Researcher: This site on an acyl-CoA thioesterase from Halobacteriales presents a strand edge with backbone groups available for hydrogen bonding, surrounded by both greasy and charged side chains. How does a minibinder satisfy that mixture?

The target sequence is MDDDDRFPFTTEIPVRYRDLDTLEHVNNAVYSTYLEQARVEYLREVVEADGAEMVLAHVEMDFRAPVHLGDTVGVDVRVSDLGTSSFTFAYRVRVGDEVALTAESVQVSVDPDTGSSRPLPDDWRASIRAFEDETLSEI

The starting 93-residue binder is QAFQPAGIGRRVRFDFFEIRTEEDFEKALNELPEEAQRVVRAVLAEYPGASLHLKAQAVLLMQLNGGTLNFEQLKRLLEESAFFRPWKRALAR

Structure prediction before any mutation:
Amino acid sequence: MDDDDRFPFTTEIPVRYRDLDTLEHVNNAVYSTYLEQARVEYLREVVEADGAEMVLAHVEMDFRAPVHLGDTVGVDVRVSDLGTSSFTFAYRVRVGDEVALTAESVQVSVDPDTGSSRPLPDDWRASIRAFEDETLSEI
Amino acid sequence: QAFQPAGIGRRVRFDFFEIRTEEDFEKALNELPEEAQRVVRAVLAEYPGASLHLKAQAVLLMQLNGGTLNFEQLKRLLEESAFFRPWKRALAR
């Protein structure tokens, strides 16, 4: 069994009417917004938000099943890699037990004055490791 | 003009750091259907001086929807994105 299927963090997002396309499915571009919301909530929970400026370097999204009005999506998030200046989120968007989308994103820490990459703050690395290790040991 | 959602089992990959110049942006834009290109250009025309990251975000949003977002849809989603309203600013204020 894969530790890759275990997620220490989940946020729940009710589907809004404005999220739908004309076929009453969630518009695929809106999933990017759900991932962004989950990124923000993870970081607010786990790290000091005013310690770093981050930019999105890469995103990858695999569409598995549609989501409809009246659903509430769970967005599961874990950190799958911690680099020197970057880290990778892995995501699972689901309705109940059904997976609607899986995704990854890479975020890079940047100097807000120059835009150049810089190392992740040491306290971010420590907090993310502690959160991931402690929460997954309880699952 | 039937709307078609992005196909199940489809993967979208997007690398923001491959768009480092206006020429890179134009190459990425040109891979979209012609109508989608017109919509992206129209929306971005409302934001003169937009960064390459904002322009890349517009291409990603269009790719996620298979090139079928209209002007109002793309504009709204772009304005809601972290690149338009920096995450740091939204949290601090």
């Amino acid at each position: 069994m894969d530790d890759d299927d275990r997620f220490p963090f989940t946020t729940e997002i009710p589907v809004r009417y404005r999220d739908l396309d004309t076929l009453e499915h969630v518009n695929n571009a809106v999933y990017s917004t759900y991932l962004e919301q989950a990124r923000v909530e993870y970081l607010r929970e786990v790290v000091e938000a005013d310690g770093a400026e981050m930019v999105l370097a890469h995103v990858e999204m695999d569409f598995r099943a549609p989501v409809h009005l009246g659903d509430t999506v769970g967005v599961d998030v874990r950190v799958s890699d911690l680099g020197t200046s970057s880290f990778t989120f892995a995501y699972r968007v689901r309705v109940g037990d059904e997976v609607a989308l899986t995704a990854e994103s890479v975020q890079v820490s940047v100097d807000p004055d120059t835009g150049s990459s810089r190392p992740l703050p040491d306290d971010w690395r420590a907090s993310i490791r502690a959160f991931e290790d402690e929460t997954l040991s309880e699952i | 003009q039937a709307f078609q959602p992005a196909g199940i089992g489809r993967r979208v990959r997007f690398d923001f750091f491959e768009i480092r110049t206006e020429e890179d942006f134009e190459k990425a834009l040109n891979e979209l259907p012609e109508e989608a290109q017109r919509v992206v250009r129209a929306v971005l025309a409302e934001y003169p001086g937009a960064s390459l990251h904002l322009k890349a975000q517009a291409v990603l949003l269009m790719q996620l929807n298979g090139g079928t977002l209209n002007f109002e849809q793309l504009k709204r989603l772009l304005e809601e994105s972290a690149f338009f309203r920096p995450w740091k600013r939204a949290l601090a204020r």

Modeller: Every structure and outcome here is computed, with no experimental confirmation. The binder starts with residues 9 to 16 paired along target Ala57 to Phe63, while its helices cover the neighboring surface. Each variant is compared with its parent, the best design so far.

Researcher: What does R13E+F14S+Q73M+S81H do?

Modeller: It ranks far worse, with no reliable placement on the target. In the parent's strand, Arg13 forms a salt bridge with target Glu60, and the Phe14 backbone bonds to target His58 and Val59. Binder Gln73 and Ser81 are peripheral. Charge repulsion and loss of the ring could both hurt, but their effects cannot be separated.

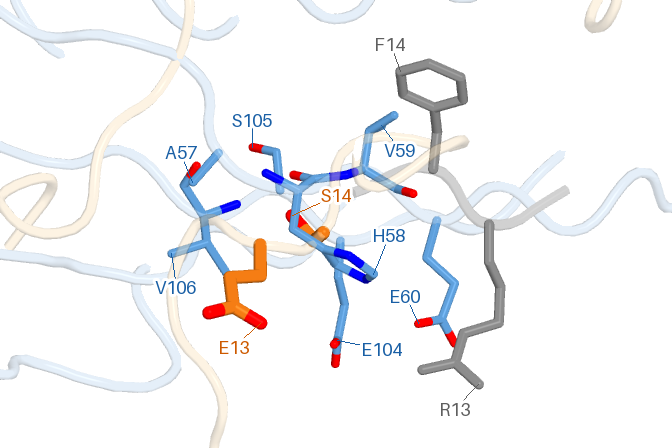
F14S and R13E overlaid on the parent's pose near target His58, Val59 and Glu60, with old side chains gray, new ones orange and target residues blue. In every panel, a dashed line is a polar contact in that particular model; the text follows the consensus of the predictions, so the two can differ.

Researcher: And D15H, in the same strand?

Modeller: The calculation disfavors it. Binder Asp15 only grazes target Ala57 and His58, whereas histidine packs against His58 and hydrogen bonds to it. These added contacts do not explain the decline.

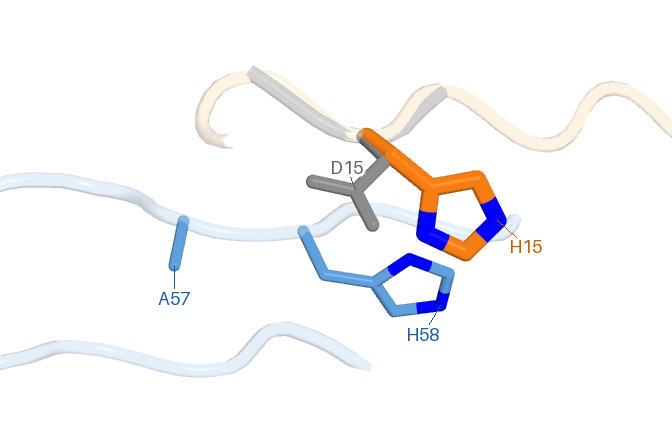
D15H beside target Ala57 and His58.

Researcher: What about E80N, in the fourth helix?

Modeller: It ranks worse. Binder Glu80 pairs with the positive charge of target Arg16, while the shorter, neutral asparagine merely brushes target Glu36. Losing a negative charge near that arginine may be the cost.

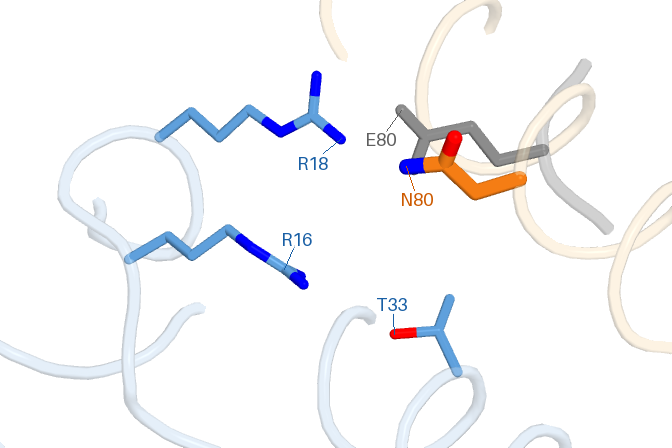
E80N with target Arg16, Arg18 and Thr33.

Researcher: How does F3I fare, in the opening loop?

Modeller: It ranks about level. Binder Phe3 rests on target Leu23, and isoleucine finds no lasting contact, so that packing seems dispensable. The salt bridge from binder Glu80 also disappears, which cautions against treating it as essential.

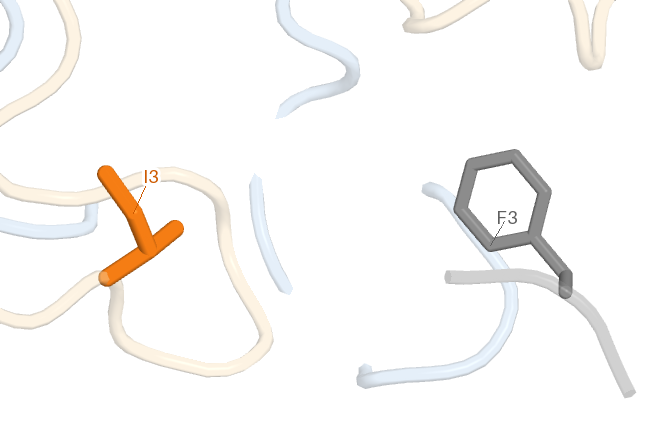
F3I, with the parent overlaid on the new pose.

Researcher: What happens with D15I+L60M+L64E+F83I?

Modeller: By the model, it is far less likely to bind, and no dependable pose emerges. Three hydrophobic contacts are altered together: binder Leu60 on target Val59, binder Phe83 on target Leu56, and binder Leu64 among target Ala29, Met61 and Phe63. A charge in that last greasy patch is a plausible culprit, though this variant does not isolate it.

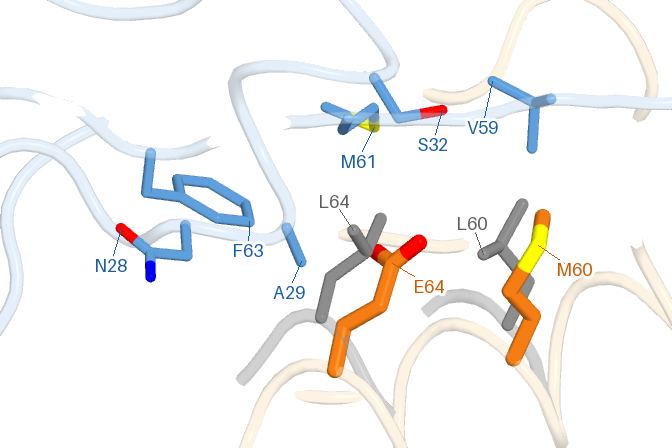
L64E and L60M overlaid on the parent's pose near target Ala29, Val59, Met61 and Phe63.

Researcher: And F14Y, back in the strand?

Modeller: It ranks far worse. The parent's Phe14 holds target His58 and Val59 through its backbone, yet one added hydroxyl leaves the model unable to place the binder confidently. Perhaps the ring supports the strand from a snug, nonpolar position, but the contacts do not settle this.

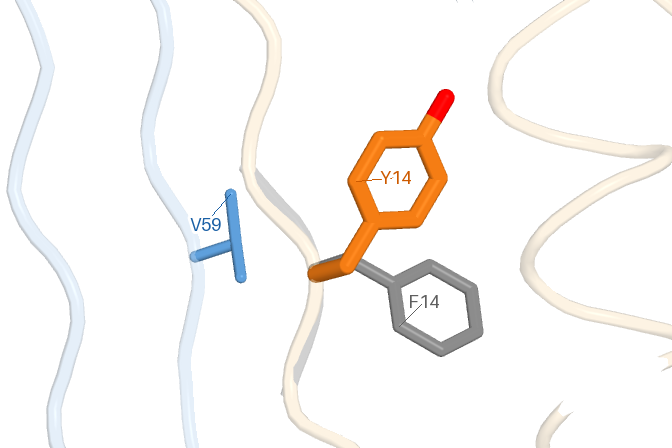
F14Y beside target Val59.

Researcher: What does F16L do, just past the strand?

Modeller: The ranking is essentially unchanged. Leucine keeps phenylalanine's packing on target Leu56 and Ala57 and its backbone bond to Ala57. An aromatic ring appears unnecessary here, though the parent retains Phe16.

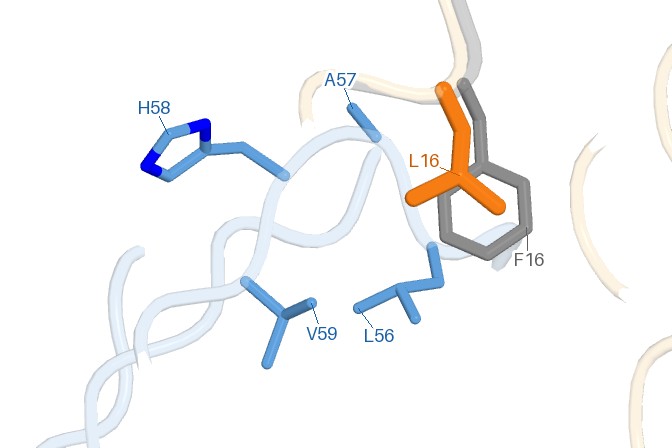
F16L against target Leu56 and Ala57.

Researcher: How about R13W?

Modeller: The calculation strongly disfavors it. Tryptophan lies against target His58 and Glu60 but cannot replace arginine's salt bridge, and binder Arg11 stops packing on that glutamate. A bulky, largely nonpolar ring probably suits this polar spot poorly.

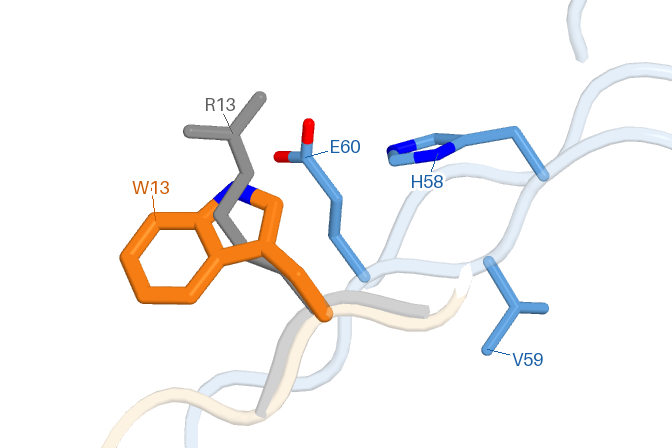
R13W near target His58, Val59 and Glu60.

Researcher: And I8Y, in the loop before the strand?

Modeller: It ranks much the same. Tyrosine preserves isoleucine's packing on target Arg64 and Ala65, reaches target Pro66 and hydrogen bonds to target His25. The extra contacts bring no clear predicted benefit, so the starting design remains the parent.

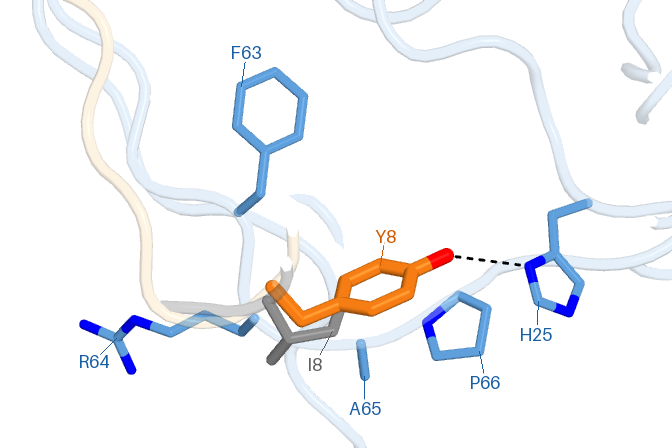
I8Y with target His25, Arg64, Ala65 and Pro66.

Researcher: What comes of R11N+V12W+R76E+L91E?

Modeller: The modelled interface deteriorates sharply. Binder Trp12 adds packing on target Val59 and Met61, but binder Asn11 gives up arginine's salt bridges to target Glu60 and Asp62. In the binder's helices, Glu76 loses the bond to the backbone of target Arg18, and position 91, already marginal, has no stable contact. The lost polar pairings may outweigh the new packing, though no single mutation can be blamed.

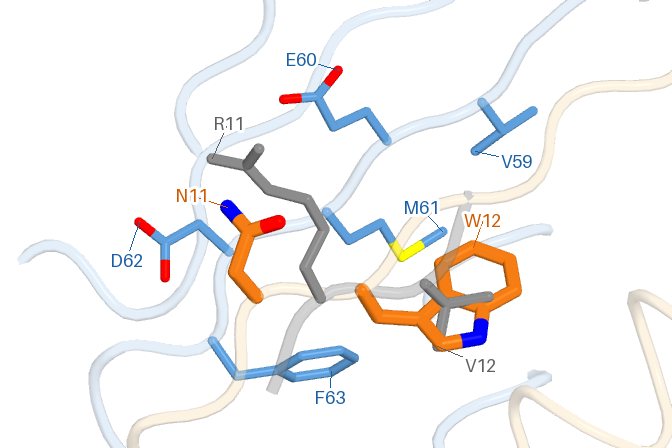
V12W and R11N along target Val59 to Phe63.

Researcher: What about V12Y+N65V+P86R+W87Y?

Modeller: It ranks better and becomes the parent. Binder Tyr12 keeps the backbone bond to target Met61, and binder Val65 trades a hydrogen bond with target Asn27 for packing on Ala29. In the binder's fifth helix, Arg86 bonds to the backbone of target Ala52 and Met54, where proline had no lasting contact, while Tyr87 loses tryptophan's contact with target Leu43. Binder Phe83 also gains target Val55, and binder Arg85 pairs with target Glu36. Better anchoring of that helix is a reasonable inference, but the credit belongs to the whole set.

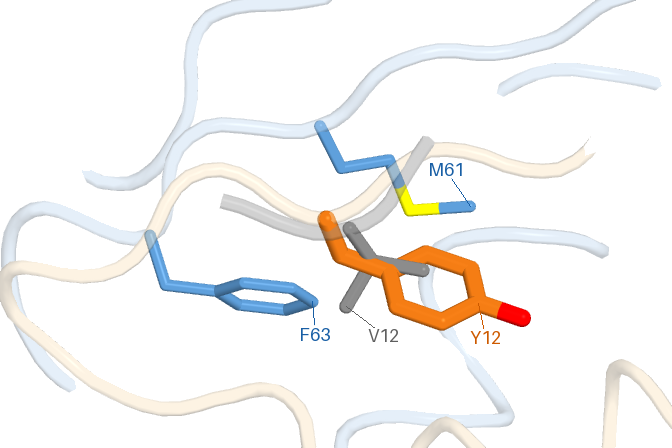
V12Y beside target Met61 and Phe63.

Researcher: On that parent, what does F83Y do?

Modeller: It is far less likely to bind, by the model. Binder Phe83 sits on target Val55 and Leu56, whereas tyrosine only skims target Glu36 and Gly51. The binder shifts, losing its Arg85 salt bridge and the contact of its Phe17 with target Val108. The hydroxyl may be costly to bury against nonpolar side chains.

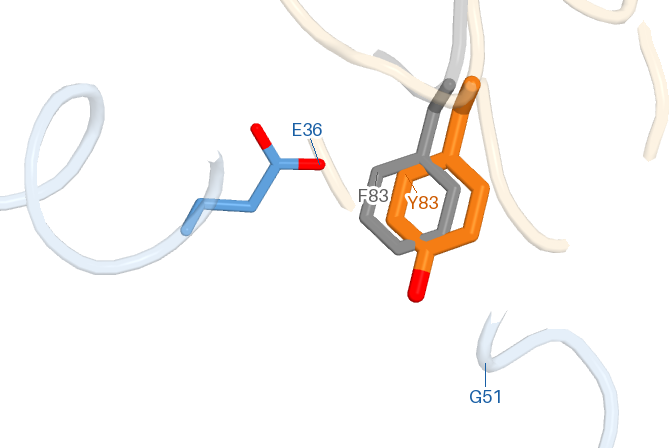
F83Y near target Glu36 and Gly51, with the parent overlaid on the new pose.

Researcher: And A6K+L64S+S81Y+A82K?

Modeller: It ranks far worse, and the pose moves. Binder Ser64 hardly reaches the patch that leucine filled, binder Lys6 loses alanine's contact with target Phe63, and binder Lys82 loses the backbone bond to target Glu36. Binder Tyr81 does pack on that glutamate, but binder Phe83 leaves its hydrophobic partners. Lost nonpolar packing probably contributes, with each mutation's share unknown.

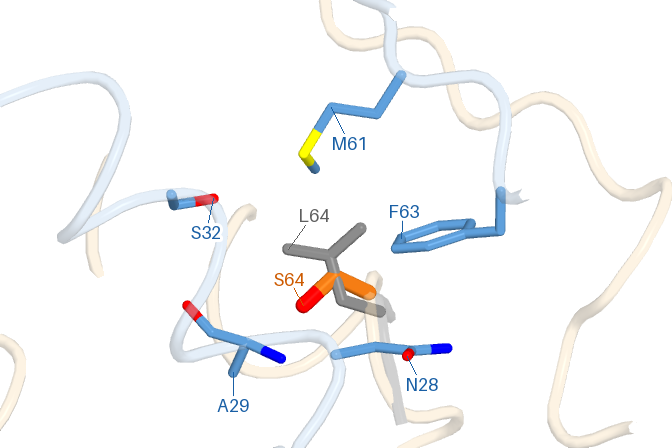
L64S among target Asn28, Ala29, Met61 and Phe63.

Researcher: How does G9A+Y12F+R13H+F83I compare?

Modeller: It comes out about even and is not carried forward. Binder Ala9 and Phe12 keep their backbone bonds, and Phe12 adds packing on target Met61. Binder His13 touches target Glu60 without a salt bridge, while binder Arg11 regains one with target Asp62. Binder Ile83 loses phenylalanine's packing. Gains may offset losses, so neither Arg13 nor Phe83 is indispensable to the binder in this combination.

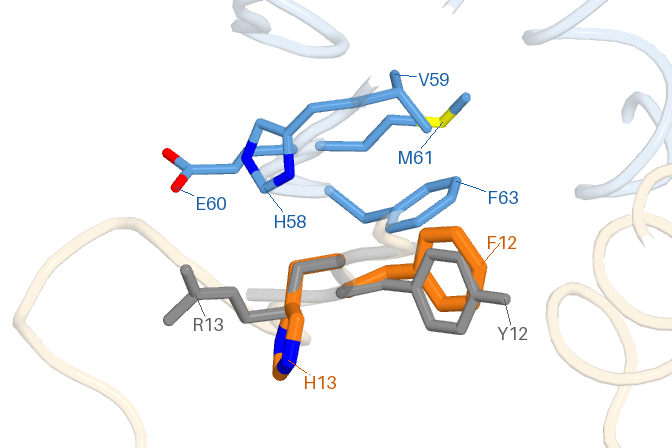
Y12F and R13H near target His58, Glu60 and Met61.

Researcher: What about V65S, in the third helix?

Modeller: The modelled interface improves, and this becomes the parent. Valine packed on target Ala29, while serine makes only glancing contact there and at target Asn27. Meanwhile, binder Leu77 gains packing on target Val30. A small polar residue may let the neighboring helix settle, although serine's own contacts do not explain the gain.

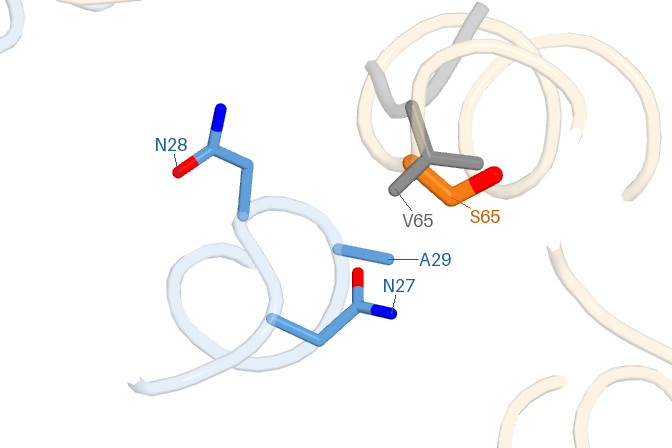
V65S beside target Asn27, Asn28 and Ala29.

Researcher: And L64E by itself?

Modeller: It is heavily disfavored by the calculation. Glutamate still touches target Ala29 and Met61 and adds a hydrogen bond to target Ser32, but loses leucine's packing on target Asn28 and Phe63. That bond probably cannot repay the cost of stripping water from a carboxylate. This fits both earlier combinations that made position 64 polar.

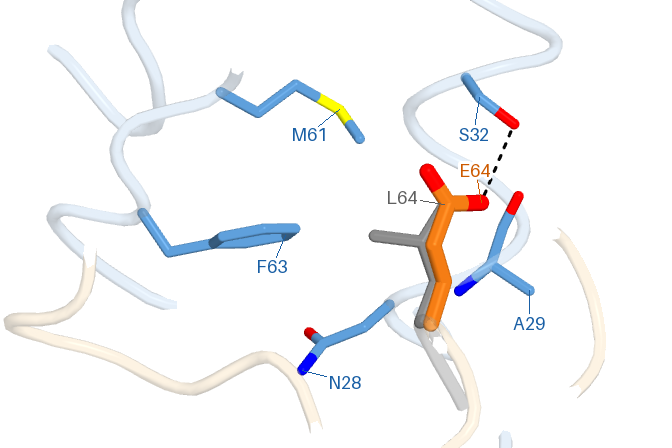
L64E among target Asn28, Ala29, Ser32, Met61 and Phe63.

Researcher: Which design ranks best overall?

Modeller: The one carrying V12Y+N65S+P86R+W87Y, which ranks far better than the start and has a confidently predicted interface.

Its sequence is QAFQPAGIGRRYRFDFFEIRTEEDFEKALNELPEEAQRVVRAVLAEYPGASLHLKAQAVLLMQLSGGTLNFEQLKRLLEESAFFRRYKRALAR

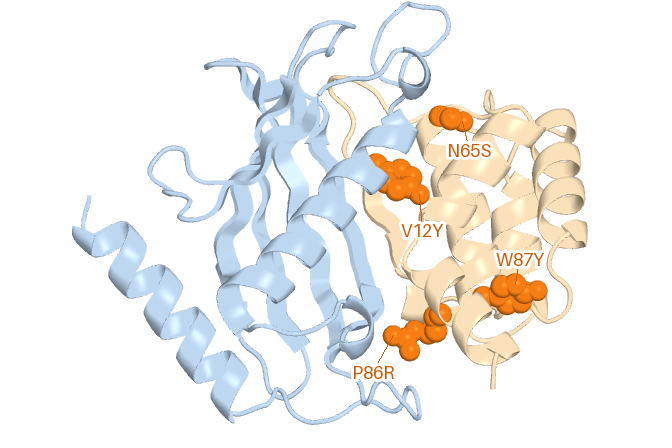
The final complex, with the target pale blue, the binder pale orange and side chains that differ from the start as orange spheres.

Researcher: What does this target want from a binder?

Modeller: The predictions favor backbone pairing from binder positions 9, 12, 14 and 16 to target Phe63, Met61, Val59 and Ala57. Along that binder segment, they favor phenylalanine at 14, phenylalanine or leucine at 16, and arginines at 11 and 13 near the target's acidic residues, with histidine tolerated at 13 in one combination.

On the binder's helices, they favor leucine at 64 against target Met61 and Phe63, a small serine at 65, glutamate over asparagine at 80, and phenylalanine over tyrosine at 83. Arginine at 86, reaching the target backbone, belongs to a favored set.

They disfavor a charge like glutamate's at 64, tryptophan at 13, and a hydroxyl on the rings at 14 or 83. Extra contacts alone, as at 8 and 15, do not make predicted binding more likely.